The surface this binder covers is a stretch of strands and loops on a eukaryotic CENP-V/GFA domain-containing protein, where greasy side chains lie beside an acid-rich loop. The binder has 66 residues, forming two helices and a short tail. Every structure and outcome here comes from a computational model, so the effects are plausible but untested predictions.

Target sequence: MNVSCQCGSVSFKTKERVPLDLYHCHCSECQKQSSSAFGTSAIFLLLPPFDAVPVQKADGLPGPPFSDLPIGVWSRSTTTGYIMDCWFCKVCGSRLAHSKRYRERAEDDGWTYCSTLSIKGGCVHGLDWTQGKHIYCESMVAHLNIPDGIPAFLQDDDGEAYVQQPKKT

Starting binder: GDDDDDDDLYELLVRLYRELSELKKEYFELRIELAKNGNDEEIKKKLEEIKEEIKEYKKFGKFDDQ

Folding the sequences together gives this model.
């Protein structure tokens, strides 16, 4: 799938022809980072470290490592002890992707990276937006009608289901 | 460099992620069934088993615990 920021200065192609998973996250952090009612993440495998893996150009040829693109990072701690790296275009500011890392032991001098890269849905060309699971629905602000058969969760997708109230009788 | 090892790891992780997704789908369907049918101990037991499997897949694959 083709990925690009708003200005096009960051552009690359994923290995997968469709994302491994798609999420609409209603939590307050996702509301802030998207400046919207929810954030959409398309899940891919980009094996860490991302700065050492050549990204694919739109023509199918190898591109530069992730760190050689005009891409910046803002990092934050999480309550689970992970560091979340938030990747954005240095030219236009588009939020592009999130990745997680942690230290196996506090004295380690290296990082262990989670195997998934969450690419922000607005930057991915050709998504089927209707297939996205809804998570953290307890914080939903836009009160969407979620189609039957689309999974929805109060919190994460290994927890309690979000059961919409019946529409009118 | 040595693409064979990376391709093998990549295919393994894709398979593990797909299996994890099927477990999460089964978990969701059972949560809906439990909500409809009330307190069913057999469903609760199955939910705990699947939740443990989900944890194992996440750990082995180093997948995000979003």

Each trial mutates the best binder so far, called the parent, and is compared with it.

## Trial 1: positions 10 and 18

What happens with p.Tyr10Leu and p.Arg18Val in the first helix? The variant comes out behind in the prediction. Tyr10 lies against target Lys15, Glu16 and Leu45 and hydrogen-bonds to Glu16. Leucine, shorter and without a hydroxyl, keeps only Leu45. Arg18 merely grazes the target, so the lost tyrosine contacts may matter more, though the mutations are not tested separately.

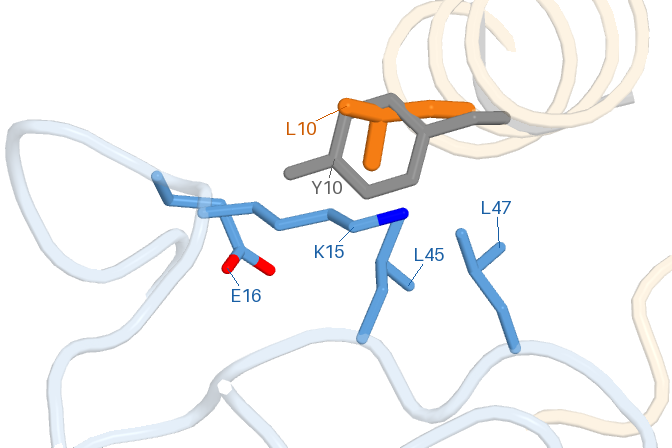
The p.Tyr10Leu site with target Lys15, Glu16, Leu45 and Leu47, showing the old side chain in gray, the new in orange and the target in blue. Each close-up shows one of several predicted models, with close polar atoms joined by dashes; a bond that most other predictions lack is treated as absent in the text.

## Trial 2: positions 31 and 58

How do p.Arg31Phe and p.Lys58Gln fare, one in each helix? The modelled interface holds about level, and the parent stays. Phe31 keeps arginine's contact with target Glu160 and adds Ala161, while neutral Gln58 gives up lysine's salt bridge to target Asp158. The binder also shifts, and gains and losses may cancel.

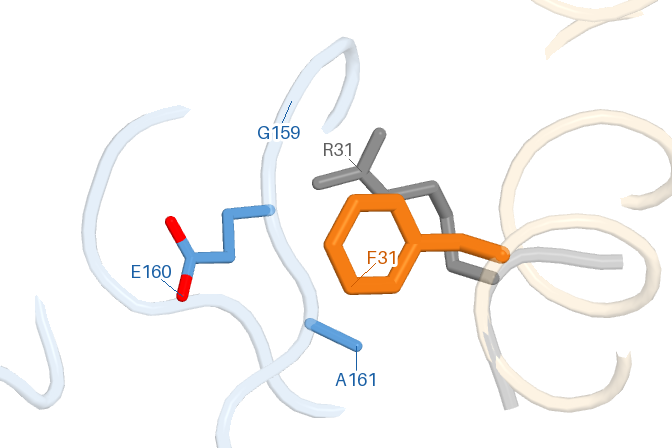
The p.Arg31Phe site beside target Gly159, Glu160 and Ala161.

## Trial 3: positions 18 and 61

What follows from p.Arg18Trp with p.Gly61Thr? The modelled interface deteriorates sharply. Trp18 finds no lasting partner, and Thr61, at the end of the second helix, keeps glycine's backbone hydrogen bond to target Ser115. The contacts do not explain so large a drop.

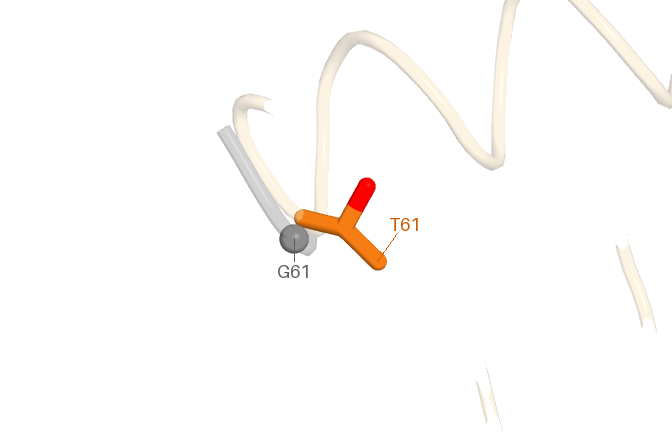
The p.Gly61Thr site, with no target residue near enough to draw.

## Trial 4: along the first helix

What do p.Tyr10Lys, p.Tyr17Lys, p.Ser21Met and p.Lys24Arg do together? They come out far behind in the prediction, with no reliable placement of the binder. In the parent, Tyr17 rests on target Leu20, Asp21, Ile43 and Thr116, hydrogen-bonding to Asp21, while Lys24 pairs with target Asp157. Replacing two aromatic rings with charged chains plausibly removes too much nonpolar packing.

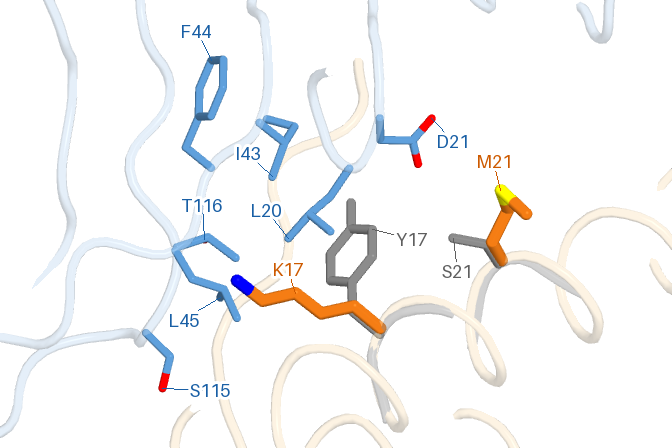
The p.Tyr17Lys and p.Ser21Met variant laid onto the parent's pose, near target Leu20, Asp21, Ile43 and Thr116.

## Trial 5: positions 6, 7, 31 and 62

And p.Asp6Glu, p.Asp7Glu, p.Arg31Pro and p.Lys62Pro? The modelled interface deteriorates severely, and the binding arrangement becomes uncertain. The glutamates preserve charge, including where Asp7 pairs with target Lys15. Proline, however, has no backbone NH, so it could disrupt the helix at 31 and the tail's backbone hydrogen bonding from 62 to target Ser115.

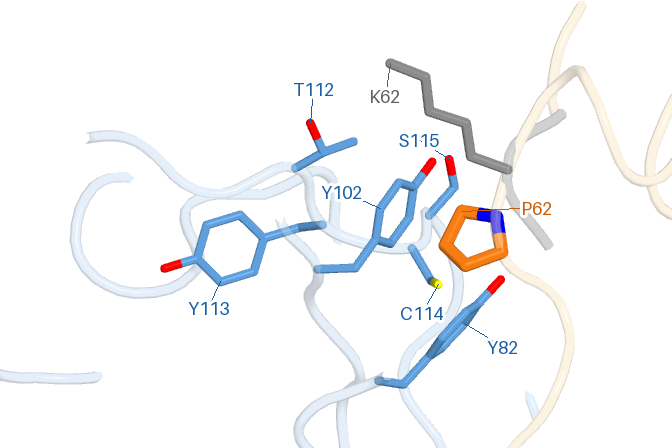
The p.Lys62Pro variant laid onto the parent's pose, near target Thr112, Cys114 and Ser115.

## Trial 6: positions 18 and 61

Where do p.Arg18Asn and p.Gly61Ser leave the design? It comes out behind in the prediction. Asn18 makes no consistent contact, and Ser61 retains the backbone bond to target Ser115. As in trial 3, the contacts offer little explanation, and the two positions cannot be disentangled.

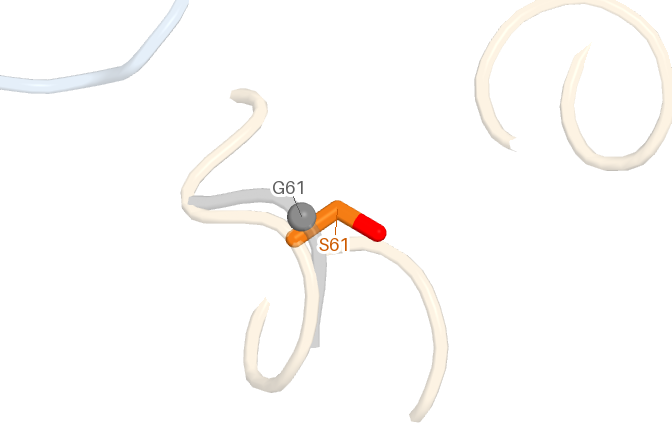
The p.Gly61Ser site, with no target residue close enough to show.

## Trial 7: positions 28 and 62

What is the effect of p.Phe28Leu with p.Lys62Phe? The variant falls far behind in the prediction, and the model cannot place it with confidence. The parent's Phe28 sits against target Pro151, Ala152, Phe153 and Ala161, a nonpolar patch that leucine may cover poorly. Replacing Lys62, which leans on target Thr112, could also contribute.

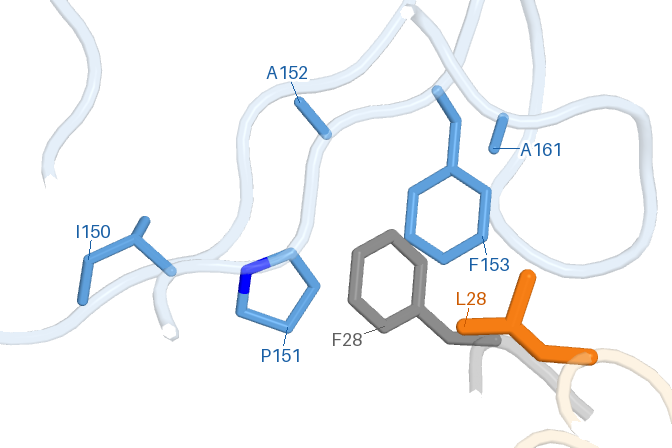
The p.Phe28Leu site with target Ile150, Pro151, Ala152, Phe153 and Ala161.

## Trial 8: positions 14, 28, 31 and 61

What about p.Val14Ala, p.Phe28Trp, p.Arg31Tyr and p.Gly61His? The prediction is essentially a tie, so the parent stays. Trp28 extends to target Gly149 and Ile150 and hydrogen-bonds to the Ala152 backbone, which phenylalanine's ring cannot do. Tyr31 adds target Ala161, and His61 keeps the Ser115 bond. Possibly offsetting the gains, Ala14 loses valine's packing on target Leu45, and binder Tyr17 loses its hydrogen bond.

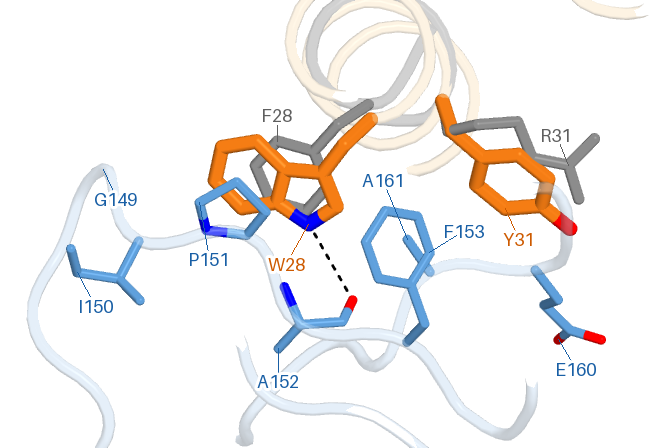
The p.Phe28Trp and p.Arg31Tyr sites along target Gly149 to Phe153, Glu160 and Ala161.

## Trial 9: positions 27 and 66

How does p.Tyr27Leu combine with p.Gln66His? The modelled interface improves, and both mutations enter the parent. At the tail's tip, where glutamine only brushes the target, His66 lies against target Tyr23, Ile135 and Asp156, with a backbone hydrogen bond to Asp156. Leu27 keeps target Asp158 but leaves Gly159, and binder Arg31 now contacts both. Binder Arg18 also pairs with target Glu16. Either mutation could be responsible.

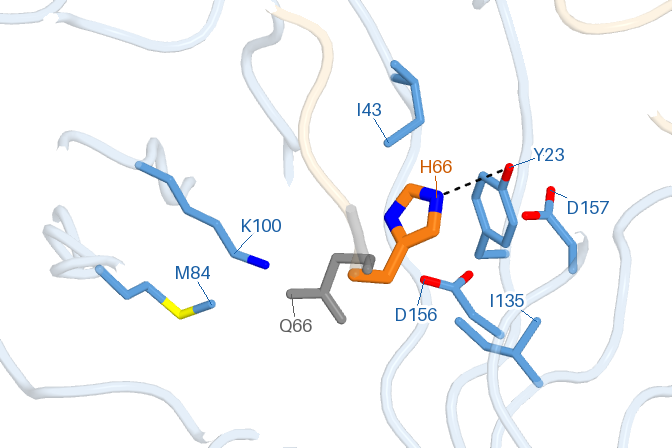
The p.Gln66His site with target Tyr23, Lys100, Ile135 and Asp156.

## Trial 10: positions 27 and 64

What comes of p.Leu27Lys and p.Asp64Glu? The pair comes out behind in the prediction. Lys27 adds a hydrogen bond to the backbone of target Asp158, but binder Arg31 loses its own. In the tail, Glu64 lacks aspartate's salt bridge to target Lys100 and its contact with Tyr82. The same charge on a longer arm may fit less well.

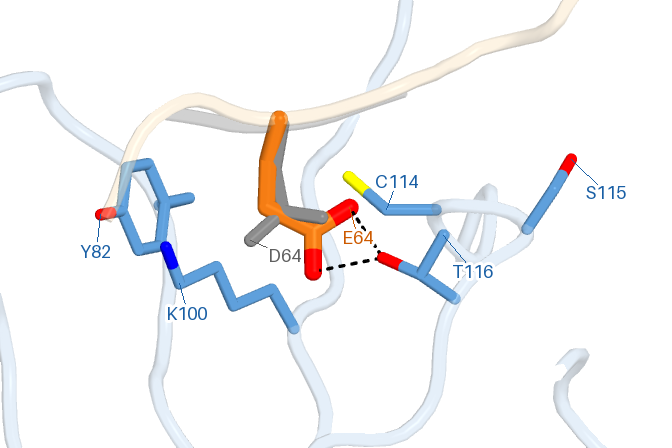
The p.Asp64Glu site with target Tyr82, Lys100, Cys114 and Thr116.

## Trial 11: first helix and tail

How does the design respond to p.Arg18Met, p.Phe28Ser, p.Lys62Phe and p.Phe63Met? The modelled interface deteriorates. Met18 trades the salt bridge with target Glu16 for contact with Leu20, and little Ser28 hardly reaches target Phe153. The binder shifts: Phe62 moves to target Thr116, Met63 moves to Asp158, and the backbone bonds to Ser115 disappear. Losing both that pairing and the ring at 28 is a likely cost.

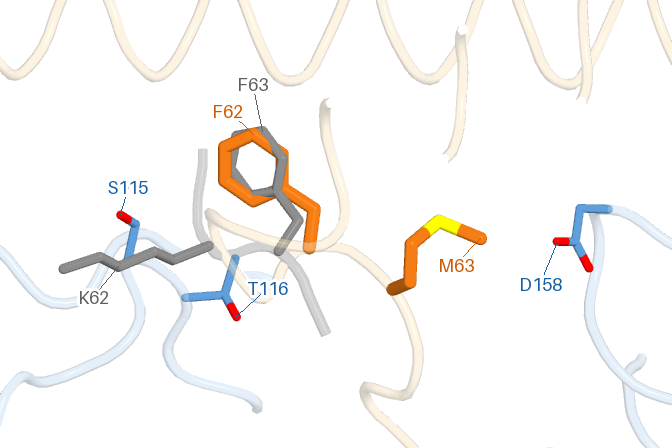
The p.Lys62Phe and p.Phe63Met sites with target Ser115, Thr116 and Asp158, the old binder laid onto the new pose.

## Trial 12: positions 17, 28, 31 and 65

What do p.Tyr17Trp, p.Phe28Trp, p.Arg31Tyr and p.Asp65Asn bring? This variant comes out ahead in the prediction and becomes the parent, with all four mutations. Trp17 keeps tyrosine's partners, including the hydrogen bond to target Asp21, which binder Ser21 now also bonds. Trp28 spreads from target Phe153 to Gly149, Ile150, Pro151 and Ala161, and bonds to the Ala152 backbone. Tyr31 gives up arginine's hydrogen bond but covers target Gly159 to Ala161.

Asn65 loses a backbone bond to target Lys100, yet removes a negative charge near Asp156 and Asp158. Broader packing and less repulsion probably help, though the same mutations at 28 and 31 only tie in trial 8, in different company.

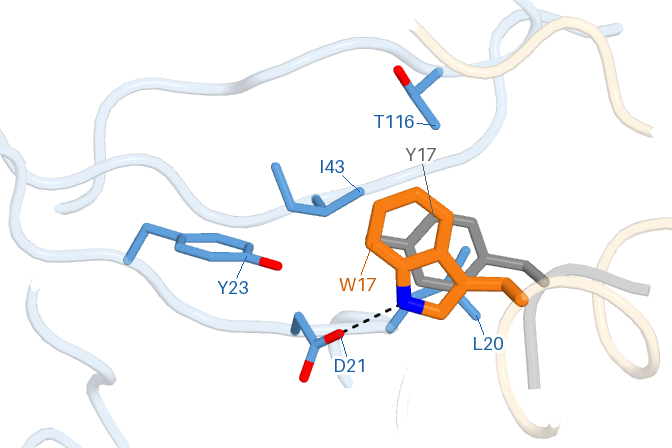
The p.Tyr17Trp site with target Leu20, Asp21, Tyr23, Ile43 and Thr116.

## Trial 13: positions 62 and 64

What do p.Lys62Arg and p.Asp64Ser do in the tail? The prediction is about even, and neither is kept. Arg62 preserves the contact with target Thr112 and the backbone pairing with Ser115. Ser64 replaces the salt bridge to target Lys100 with a hydrogen bond and adds a backbone bond to Thr116, which may compensate.

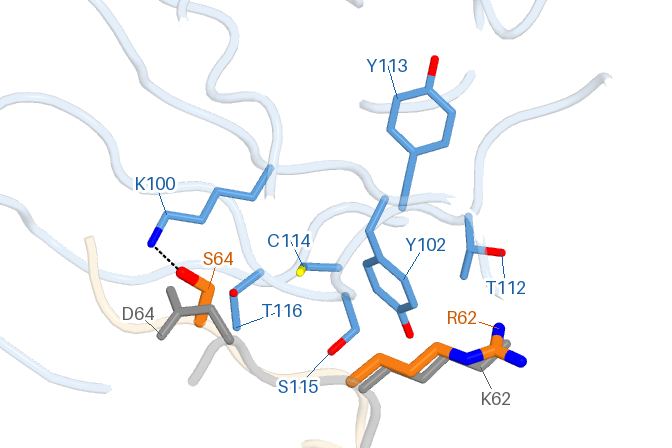
The p.Lys62Arg and p.Asp64Ser sites with target Lys100, Thr112, Ser115 and Thr116.

## Trial 14: positions 31 and 58

What is the result of p.Tyr31Met with p.Lys58Leu? The modelled interface deteriorates greatly, leaving no dependable pose. Methionine lacks the flat ring that covers target Gly159 to Ala161, and leucine cannot pair with target Asp158. Trial 2 tolerates losing that salt bridge, so weakening both holds on this loop together may be the problem.

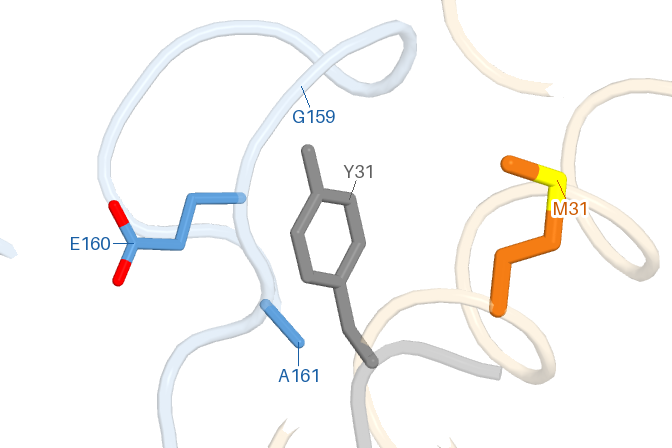
The p.Tyr31Met variant laid onto the parent's pose, beside target Gly159, Glu160 and Ala161.

## Trial 15: positions 17 and 35

How do p.Trp17Met and p.Ala35Met compare with the parent? They come out behind in the prediction. Met17 keeps only target Leu20, losing Ile43, Thr116 and the hydrogen bond to Asp21. Met35 touches target Val163 just as alanine does, which points to position 17 as the likelier cause.

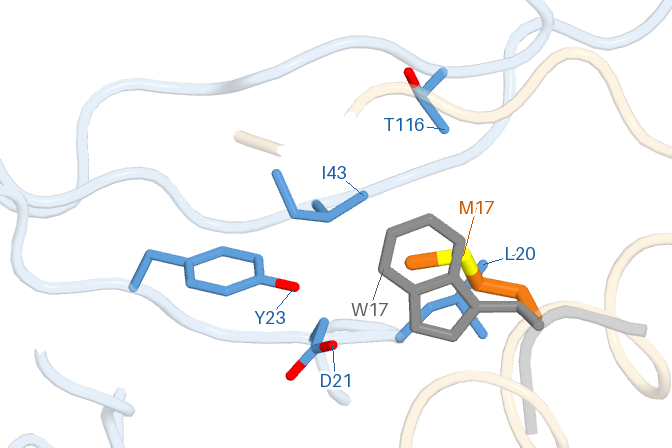
The p.Trp17Met site with target Leu20, Asp21, Tyr23, Ile43 and Thr116.

## Trial 16: positions 17 and 58

And if p.Trp17Met is paired with p.Lys58Tyr? The modelled interface deteriorates here too. Met17 again holds only target Leu20, while Tyr58 forfeits the salt bridge to target Asp158 and just skims Asp157. The repeated loss suggests that position 17 benefits from a broad ring able to donate a hydrogen bond.

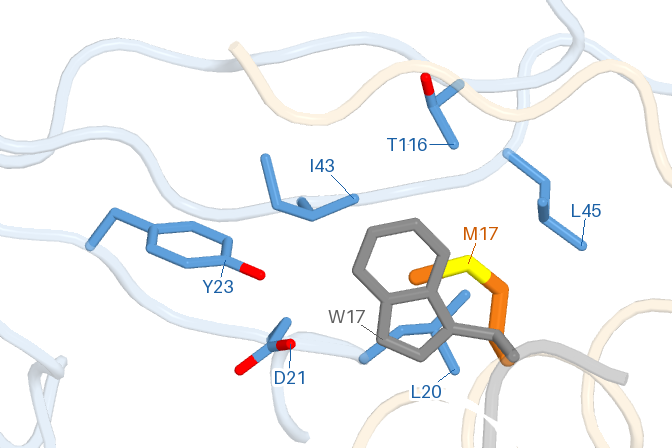
The p.Trp17Met site among target Leu20, Asp21, Ile43, Leu45 and Thr116.

## Trial 17: positions 7, 27, 31 and 62

What happens with p.Asp7Pro, p.Leu27Gln, p.Tyr31Phe and p.Lys62Phe? The variant comes out far behind in the prediction. Pro7 loses the salt bridge to target Lys15, Gln27 scarcely meets target Asp158, and Phe31 lets go of Gly159. With Phe62, the backbone bonds from binder residues 61 and 62 to target Ser115 vanish. These losses probably add up.

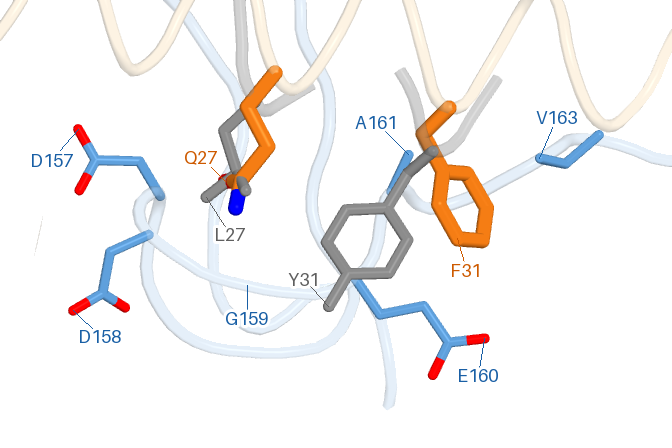
The p.Tyr31Phe and p.Leu27Gln sites along target Asp157 to Ala161 and Val163.

## What this target wants

The best design overall is that of trial 12. It comes out ahead of the start with a confidently modelled interface, and carries p.Tyr17Trp, p.Tyr27Leu, p.Phe28Trp, p.Arg31Tyr, p.Asp65Asn and p.Gln66His.

Final binder: GDDDDDDDLYELLVRLWRELSELKKELWELYIELAKNGNDEEIKKKLEEIKEEIKEYKKFGKFDNH

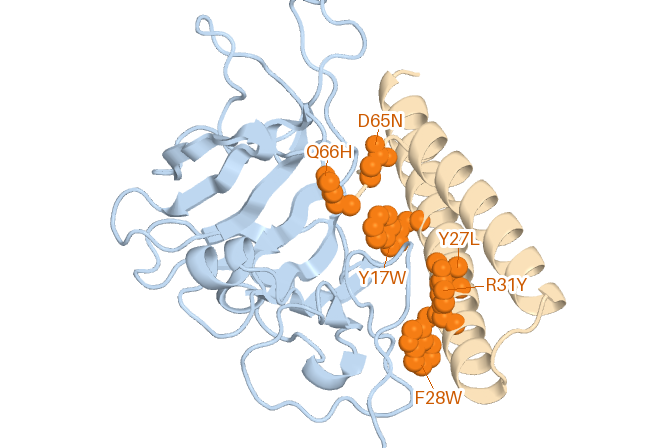
The whole final complex, with the target in pale blue, the binder in pale orange and side chains that differ from the start as orange spheres.

The predictions favor a row of aromatic rings along the binder's first helix: Tyr10 over target Leu45, Trp17 over Leu20 and Ile43 with a hydrogen bond to Asp21, Trp28 against the patch from Gly149 to Phe153, and Tyr31 along Gly159 to Ala161. Around these, the favored design matches charges, with binder Asp7, Lys24 and Lys58 facing target Lys15, Asp157 and Asp158.

In the tail, the predictions favor lysine or arginine at 62, with its backbone paired to target Ser115, a short polar residue at 64 for target Lys100, and possibly a neutral one at 65. Because mutations always come in groups, each preference is an inference. The changes to avoid appear to be non-aromatic replacements at 10, 17 and 28, proline within the first helix, and phenylalanine or proline at 62.